The target is a DUF5071 domain-containing protein from Chitinophaga.

Target sequence: MKYPPFVPAHKSDEEAIKLLRKTEWSKARPYAMALLEWLQDINSPHFNPIYNYLMPYIHELGAEFCEVFRSDDNIWKTNCIYLLEKARAPLSDTNLLALLMRIATDPTPGEICDDTAQAARELAEEWNLL

Starting minibinder: MALSKFEQAMREAFRKQKAREQAVHEAVFAEMGVDDPEFAKEVIRDVYRELSPPNGSDRSGDAELVRKLIRERRAA

Predicted complex (target, then binder):
């Protein structure tokens, strides 16, 4: 799938980030999943710019977060829990809340190893789900 | 002014993943006899030119990518 120029093509794509900062959310919204994929690696040079760009729109991304929580990439799940905490309130997506609670209360061994379970439990407590 | 639990966790995750990445690169450089810092910088630049982000939980290909890029530069 070909992406617009504001979605980074590789780790050195600084031009994409410059464009993303100037891109209206309505234009970026269809590509939110592609942007979230750049949160897989917290030490990526694109992590912080993309994390900060998405932060005001977290409440619109319930379906995308659900895809993350269904994946096998536990570090990605953990990083997205860090972003979800910035929403200041629980999202309304009930599928997301159920997936968060499953991770918090019945984690896989990988979710324990990659701190996903701990992050999910702390977020669930903050959101008064536990 | 104290960092929140989540801010502390993010800083620790950054340090841990950064250290893991550096350790993989350094181990392969030692394995393959890369001791020229300018050559090592070029290899790391090549690593950063790879398309699509790495899977955060599956880093099993990181060392092989570095080996491949070293071999390519030596053959050029």
């Amino acid at each position: 799938m070909k992406y617009p120029p504001f979605v980074p093509a590789h780790k050195s794509d600084e031009e994409a980030i410059k464009l993303l900062r100037k891109t209206e959310w309505s234009k970026a919204r269809p590509y939110a999943m592609a942007l979230l994929e750049w949160l897989q690696d917290i030490n990526s040079p694109h992590f912080n710019p993309i994390y900060n760009y998405l932060m005001p729109y977290i409440h619109e991304l319930g379906a995308e977060f659900c895809e993350v929580f269904r994946s096998d990439d536990n570090i990605w799940k953990t990083n997205c829990i860090y972003l979800l905490e910035k929403a200041r309130a629980p999202l309304s997506d009930t599928n997301l809340l159920a997936l968060l609670m499953r991770i918090a209360t019945d984690p896989t061994p990988g979710e324990i190893c990659d701190d996903t379970a701990q992050a999910a439990r702390e977020l669930a407590e903050e959101w008064n789900l536990l | 002014m104290a960092l929140s639990k989540f801010e502390q966790a993010m800083r620790e995750a950054f340090r841990k993943q950064k250290a893991r990445e550096q350790a993989v690169h350094e181990a392969v450089f030692a394995e393959m006899g890369v001791d020229d810092p300018e050559f090592a910088k070029e290899v790391i630049r090549d690593v950063y030119r790879e398309l699509s982000p790495p899977n955060g939980s599956d880093r099993s290909g990181d060392a092989e990518l570095v080996r491949k890029l070293i071999r390519e530069r030596r053959a050029a």

Every structure and binding outcome here is computed, not measured.

## Mutant 1: K5→R/Q17→V

Both edits are in the binder's first helix. K5 grazes target E122, while Q17 rests on target I42 and hydrogen-bonds to its backbone and to N43. Predicted affinity stands below that of the running best, currently the starting design. No reliable pose emerges, perhaps partly because valine has no side-chain hydrogen bond to offer.

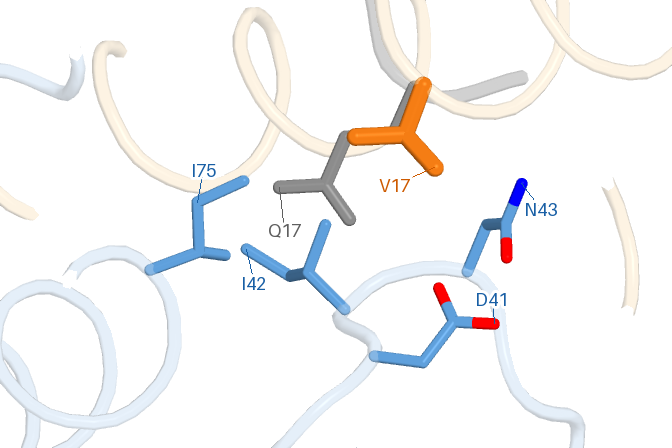
Q17→V on the earlier pose near target D41, I42 and N43, with the old side chain gray, the new one orange and target residues blue. Here and below, any dashes link polar atoms that lie close in one sampled model; only those that persist from model to model count as bonds in the text.

## Mutant 2: K5→Q/F6→R/E50→T

Binder F6 packs against target Y82, E85, E122 and L123; K5 is peripheral and E50 has no steady partner. The predicted binding advantage goes to the running best. The mutant finds no convincing placement. Despite the nearby glutamates, arginine may be a poor substitute for a ring against tyrosine and leucine.

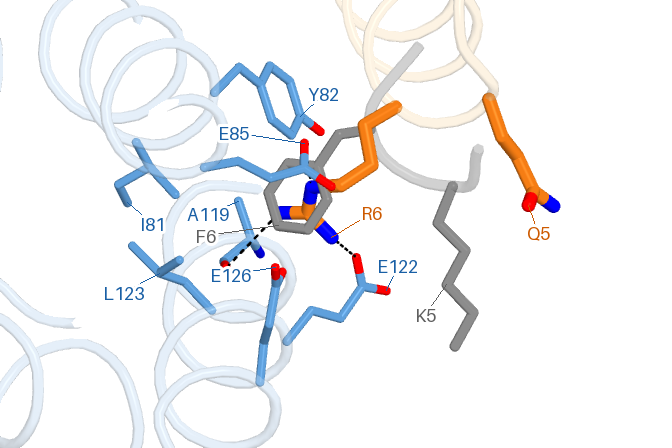
F6→R/K5→Q with target Y82, E85, E122 and L123.

## Mutant 3: A9→K/P53→E/N55→Q/G56→N

A9 sits against target Y82. In the binder's loop after helix 2, P53 lies on target E37 and W38, while N55 and G56 brush Q40. The prediction is a probable impairment, with no trustworthy pose. Glutamate beside target E37 could be repelled, and lysine could crowd Y82.

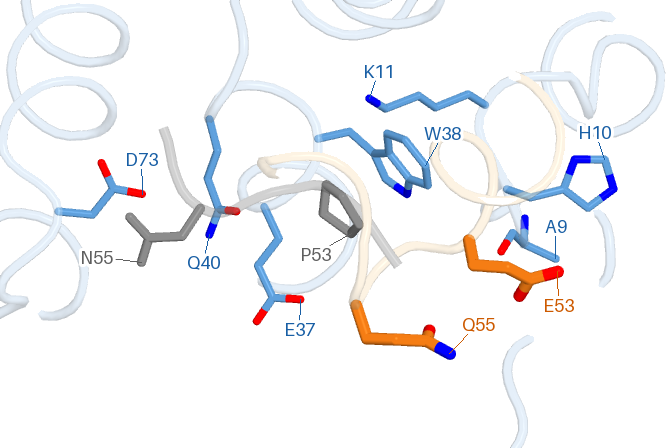
P53→E/N55→Q on the earlier pose, near target E37, W38 and Q40.

## Mutant 4: A19→E/S57→E

A19 has no lasting target contact, whereas loop residue S57 hydrogen-bonds to target D73. Modelled affinity falls below that of the running best. The docking is uncertain, but placing a carboxylate near that aspartate is a plausible cost.

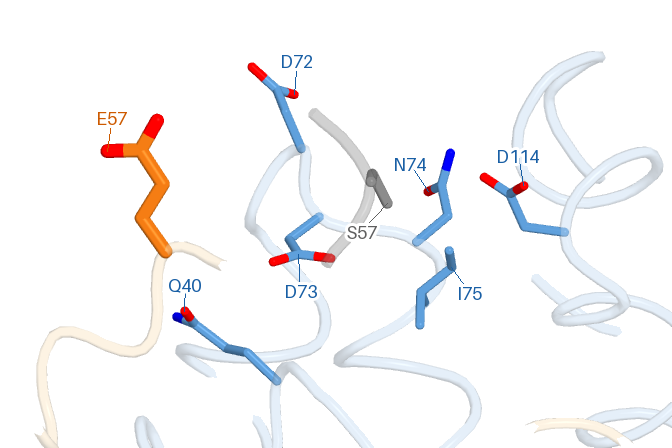
S57→E on the earlier pose, near target D72, D73 and D114.

## Mutant 5: K5→L/E50→F/P54→L/S57→R

K5 and P54 skim target E122 and Q40 respectively, E50 has no regular partner, and S57 bonds to target D73. Against the running best, this mutant loses on computed binding. No dependable pose explains why, so a positive charge facing the aspartate is apparently not enough in this combination.

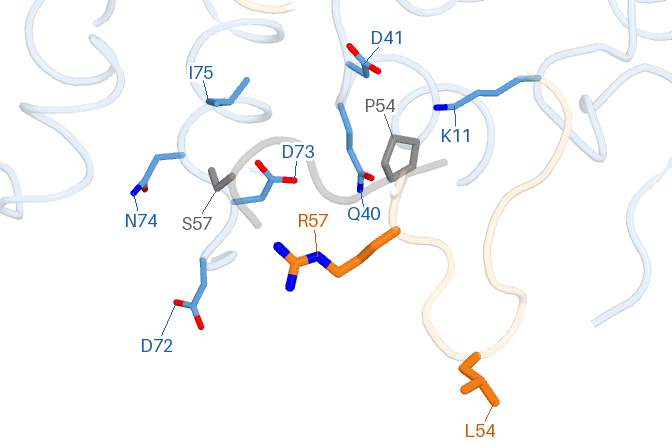
S57→R/P54→L on the earlier pose, near target Q40, D41 and D73.

## Mutant 6: A9→R/Q17→K

These helix 1 residues lie against target Y82 and I42 respectively. The model points to a probable impairment and cannot place the binder confidently. Two long, charged side chains may fit badly against these largely nonpolar surfaces.

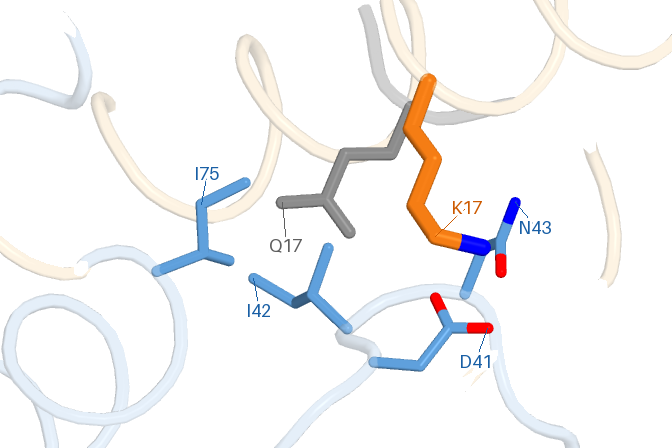
Q17→K on the earlier pose, near target D41, I42 and N43.

## Mutant 7: M10→F/Q17→N/N55→S/S57→Q

M10 nestles among target I42, Y51 and Y82. Q17 bonds to target I42 and N43, S57 bonds to D73, and N55 grazes Q40. Expected affinity stands below that of the running best, and the pose is unresolved. A rigid ring may fit less well than flexible methionine, though any of the edits could be responsible.

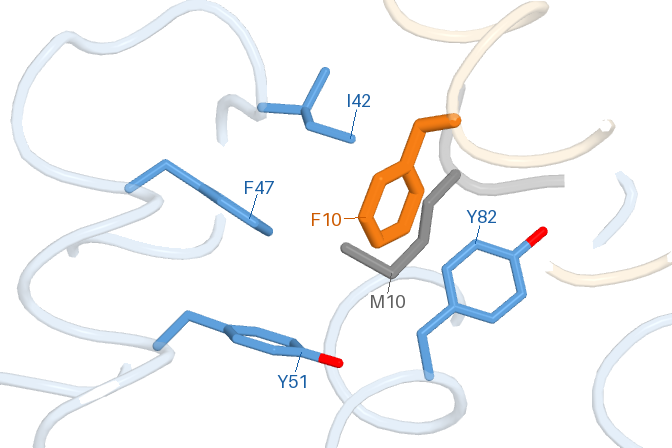
M10→F with target I42, F47, Y51 and Y82.

## Mutant 8: K18→L/S57→Y

K18 lightly touches target N43 from helix 1, and S57 holds target D73. The predicted advantage lies with the running best. Without a credible pose, one can only suspect that tyrosine is too bulky to take over serine's bonds.

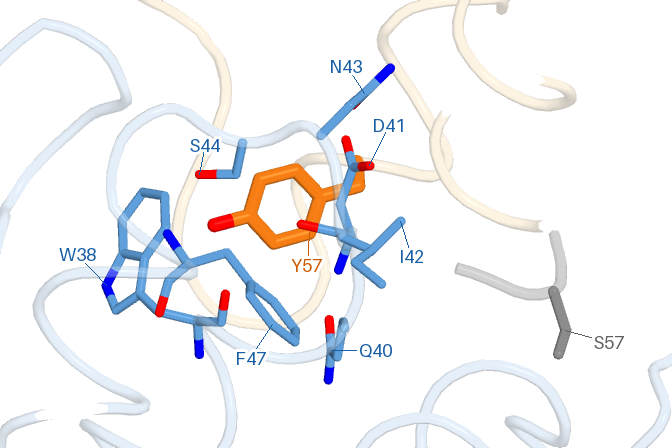
S57→Y on the earlier pose, with target W38, Q40 and D41 among the residues drawn.

## Mutant 9: A13→I/Y48→F

A13 packs on target I42 and Y82. Y48, in helix 2, leans on target K11 and pairs with it backbone to backbone. The computed result is a probable impairment, with no settled placement. Phenylalanine could keep that backbone bond, so crowding by isoleucine is a reasonable but untested explanation.

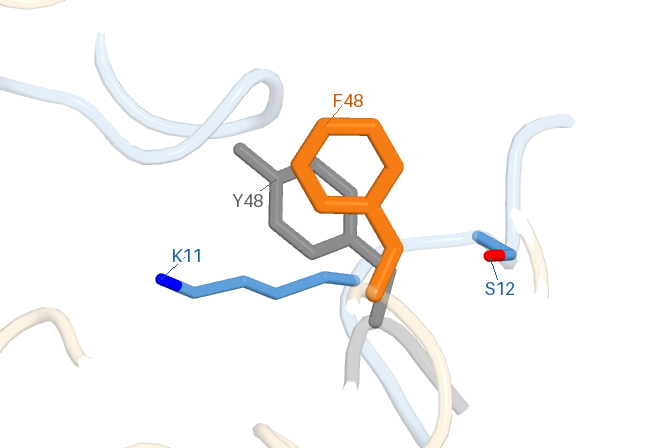
Y48→F with target K11 and S12.

## Mutant 10: Q17→S/Y48→N/G56→A

Q17 engages target I42 and N43, Y48 pairs with target K11, and G56 just reaches Q40 and D73. Predicted affinity stands far above that of the running best, and all three edits carry forward.

S17 now hydrogen-bonds to target D41, and N48 extends the backbone pairing to target S12 as well as K11. A56 packs on target Q40 and I75 and bonds to D73 through its backbone. Smaller side chains at 17 and 48 may let the binder seat more closely, while alanine adds packing that glycine cannot. Their individual contributions are unknown.

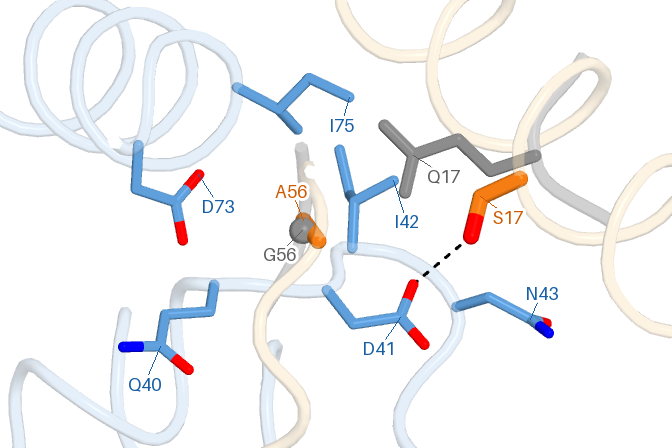
Q17→S/G56→A with target Q40, D41, D73 and I75.

## Mutant 11: F14→L/R49→K/L51→I/S52→G

F14 packs on target I42 and N43, and R49 on target H10. L51 pairs with the target's K11 backbone, while S52 grazes its A9, H10 and W38. The modelled advantage goes to the mutant, which becomes the running best.

L14 keeps the same partners, K49 adds target S12, G52 pairs with the target's A9 backbone, and P54 gains packing on W38. However, I51 gives up the K11 pairing, A56 leaves Q40, and binder R59 loses its salt bridge to target D41. Glycine's flexibility may help the loop resettle, but these mixed changes do not clearly explain the gain.

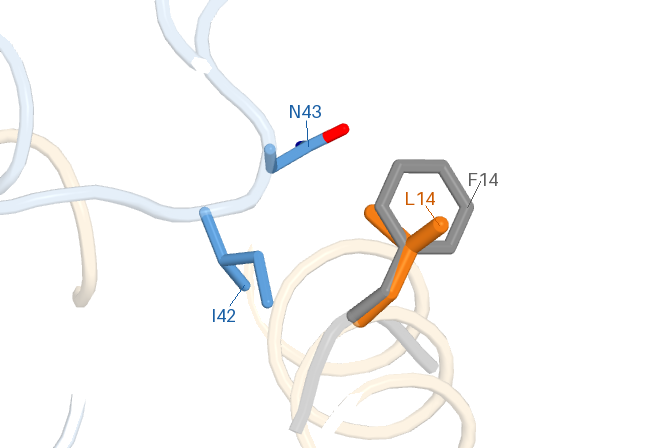
F14→L with target I42 and N43.

## Mutant 12: L3→E/E50→W

L3, near the binder's N-terminus, has no steady partner, and E50 skims target A9 and H10. The prediction is a probable impairment. E3 remains unengaged, W50 only brushes target K11, and K49 loses target H10 and S12. The large ring seems to disturb its neighbour without finding a pocket.

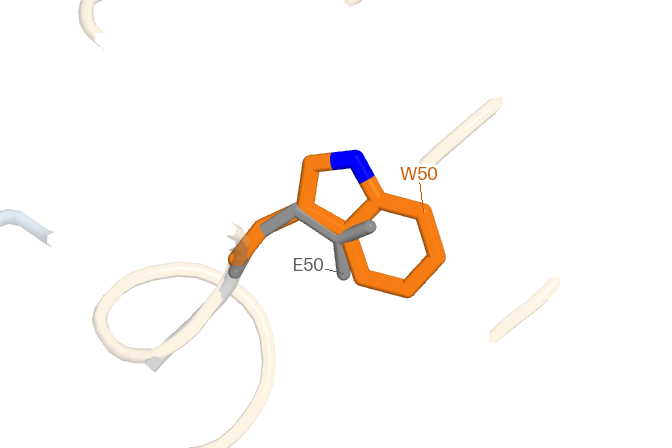
E50→W, with no target residue close enough to draw.

## Mutant 13: A2→L/E21→R

A2 makes no regular contact, while E21, in helix 1, hydrogen-bonds to target N43. Computed affinity stands far below that of the running best.

L2 stays unengaged, and R21 loses the bond and sits near positively charged target K11, making repulsion the likely problem. K49 also loses its packing. A new salt bridge from binder E7 to target K86 and packing of M10 on target F47 apparently cannot compensate.

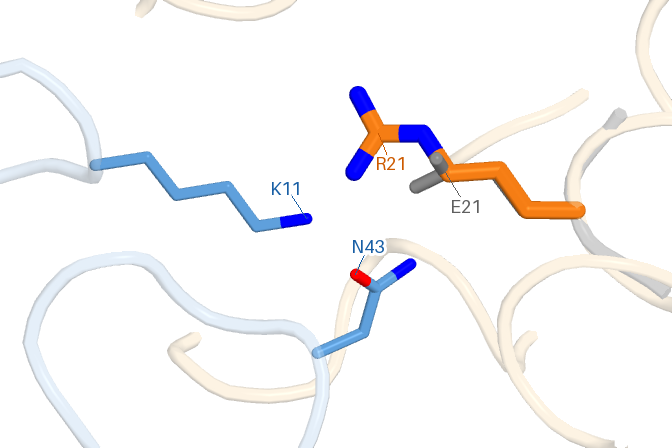
E21→R with target K11 and N43.

## Mutant 14: P54→T/S57→Q

In the running best, P54 packs on target W38 and D41, and S57 no longer has a steady partner. Predicted binding favors the mutant, so both edits are kept.

Q57 packs against target N74, I75 and D114, hydrogen-bonding to D114 and the backbones of the other two. T54 only skims target Q40 and D41. N48 gains a bond to target H10 and I51 regains K11, while K49's packing and G52's backbone bond disappear. Glutamine's reach and neutral amide probably suit this site. The same edit appears in mutant 7, which fares worse, so any benefit seems to depend on its surroundings.

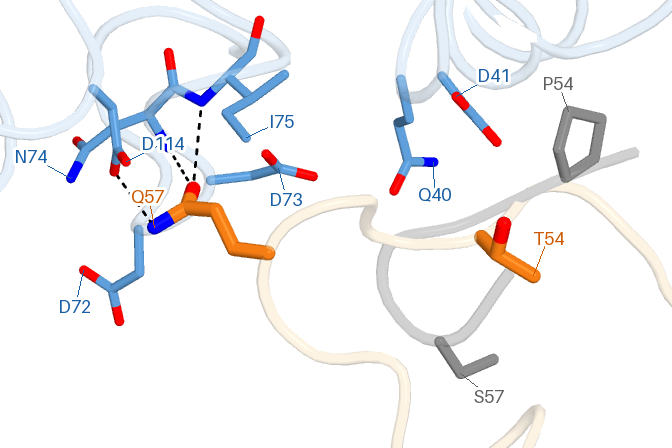
S57→Q/P54→T with the old binder laid onto the new pose, near target Q40, N74, I75 and D114.

## Mutant 15: K5→H/E21→K/P53→A

K5 grazes target E122, and P53 lies on target E37 and W38. E21 bonds to target N43 and now salt-bridges K11, despite nearby D41. A large impairment is predicted, with no reliable pose. As in mutant 13, a positive charge facing target K11 is suspect, and removing proline may also cost packing.

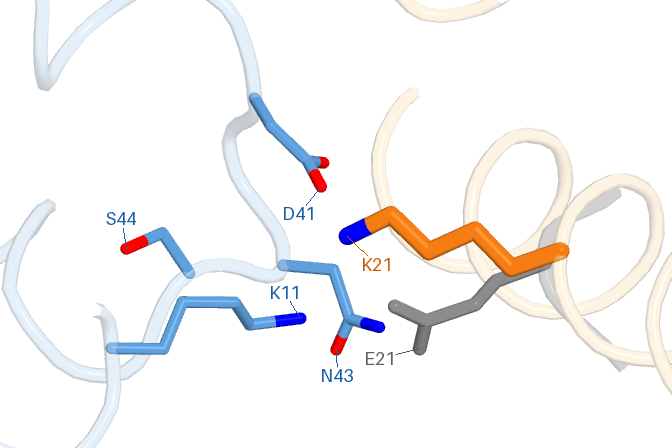
E21→K on the earlier pose, near target K11, D41 and N43.

## Mutant 16: F6→Y/E7→M/R20→N/Q57→L

F6 occupies the target's Y82/L123 patch, E7 brushes target K86, R20 has no steady partner, and Q57 bonds to target N74, I75 and D114. Expected affinity stands far below that of the running best, and no convincing pose remains. Leucine cannot reproduce glutamine's side-chain hydrogen bonds, and tyrosine's hydroxyl may not fit the patch.

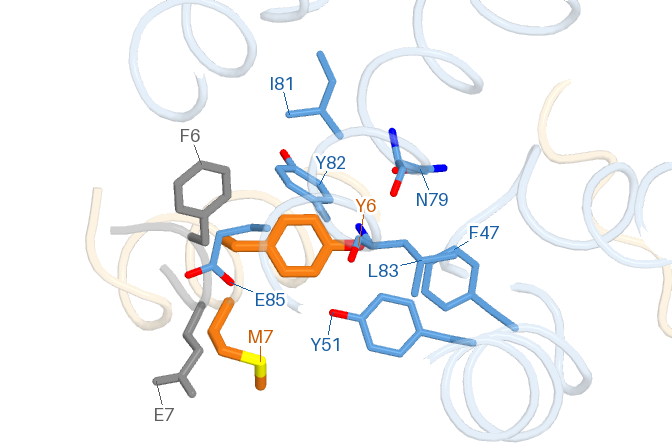
F6→Y/E7→M on the earlier pose, near target I81, Y82 and E85.

## What the target wants

The overall best is mutant 14, which includes the edits of mutants 10 and 11. It has a confidently modelled interface and is predicted to bind far better than the start.

Final sequence: MALSKFEQAMREALRKSKAREQAVHEAVFAEMGVDDPEFAKEVIRDVNKEIGPTNAQDRSGDAELVRKLIRERRAA

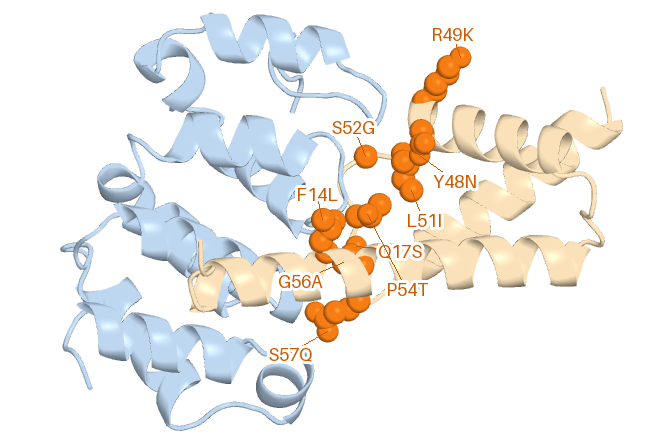
The final complex, with the target pale blue, the binder pale orange and side chains that differ from the start as orange spheres.

The predictions favor a nonpolar face on binder helix 1 against target I42, Y51, Y82 and L123: a ring at 6, flexible methionine at 10, leucine at 14 and small alanines at 9 and 13. Beside it, they favor serine at 17 for target D41 and an acid at 21 for target K11 and N43. Binder K16 and R59 supply salt bridges to target D115 and D41 in the final model.

Further along, binder N48 and I51 hold the target's H10–S12 stretch mainly through backbone bonds. The loop does best with proline at 53 on target W38, alanine at 56 against I75, and a long, neutral, polar side chain at 57 reaching D114.

The predictions argue against positive charge at binder position 21, bulk at 9, 13 or 50, and replacing F6 or P53. Every edit was tested alongside others, so these preferences remain inferences.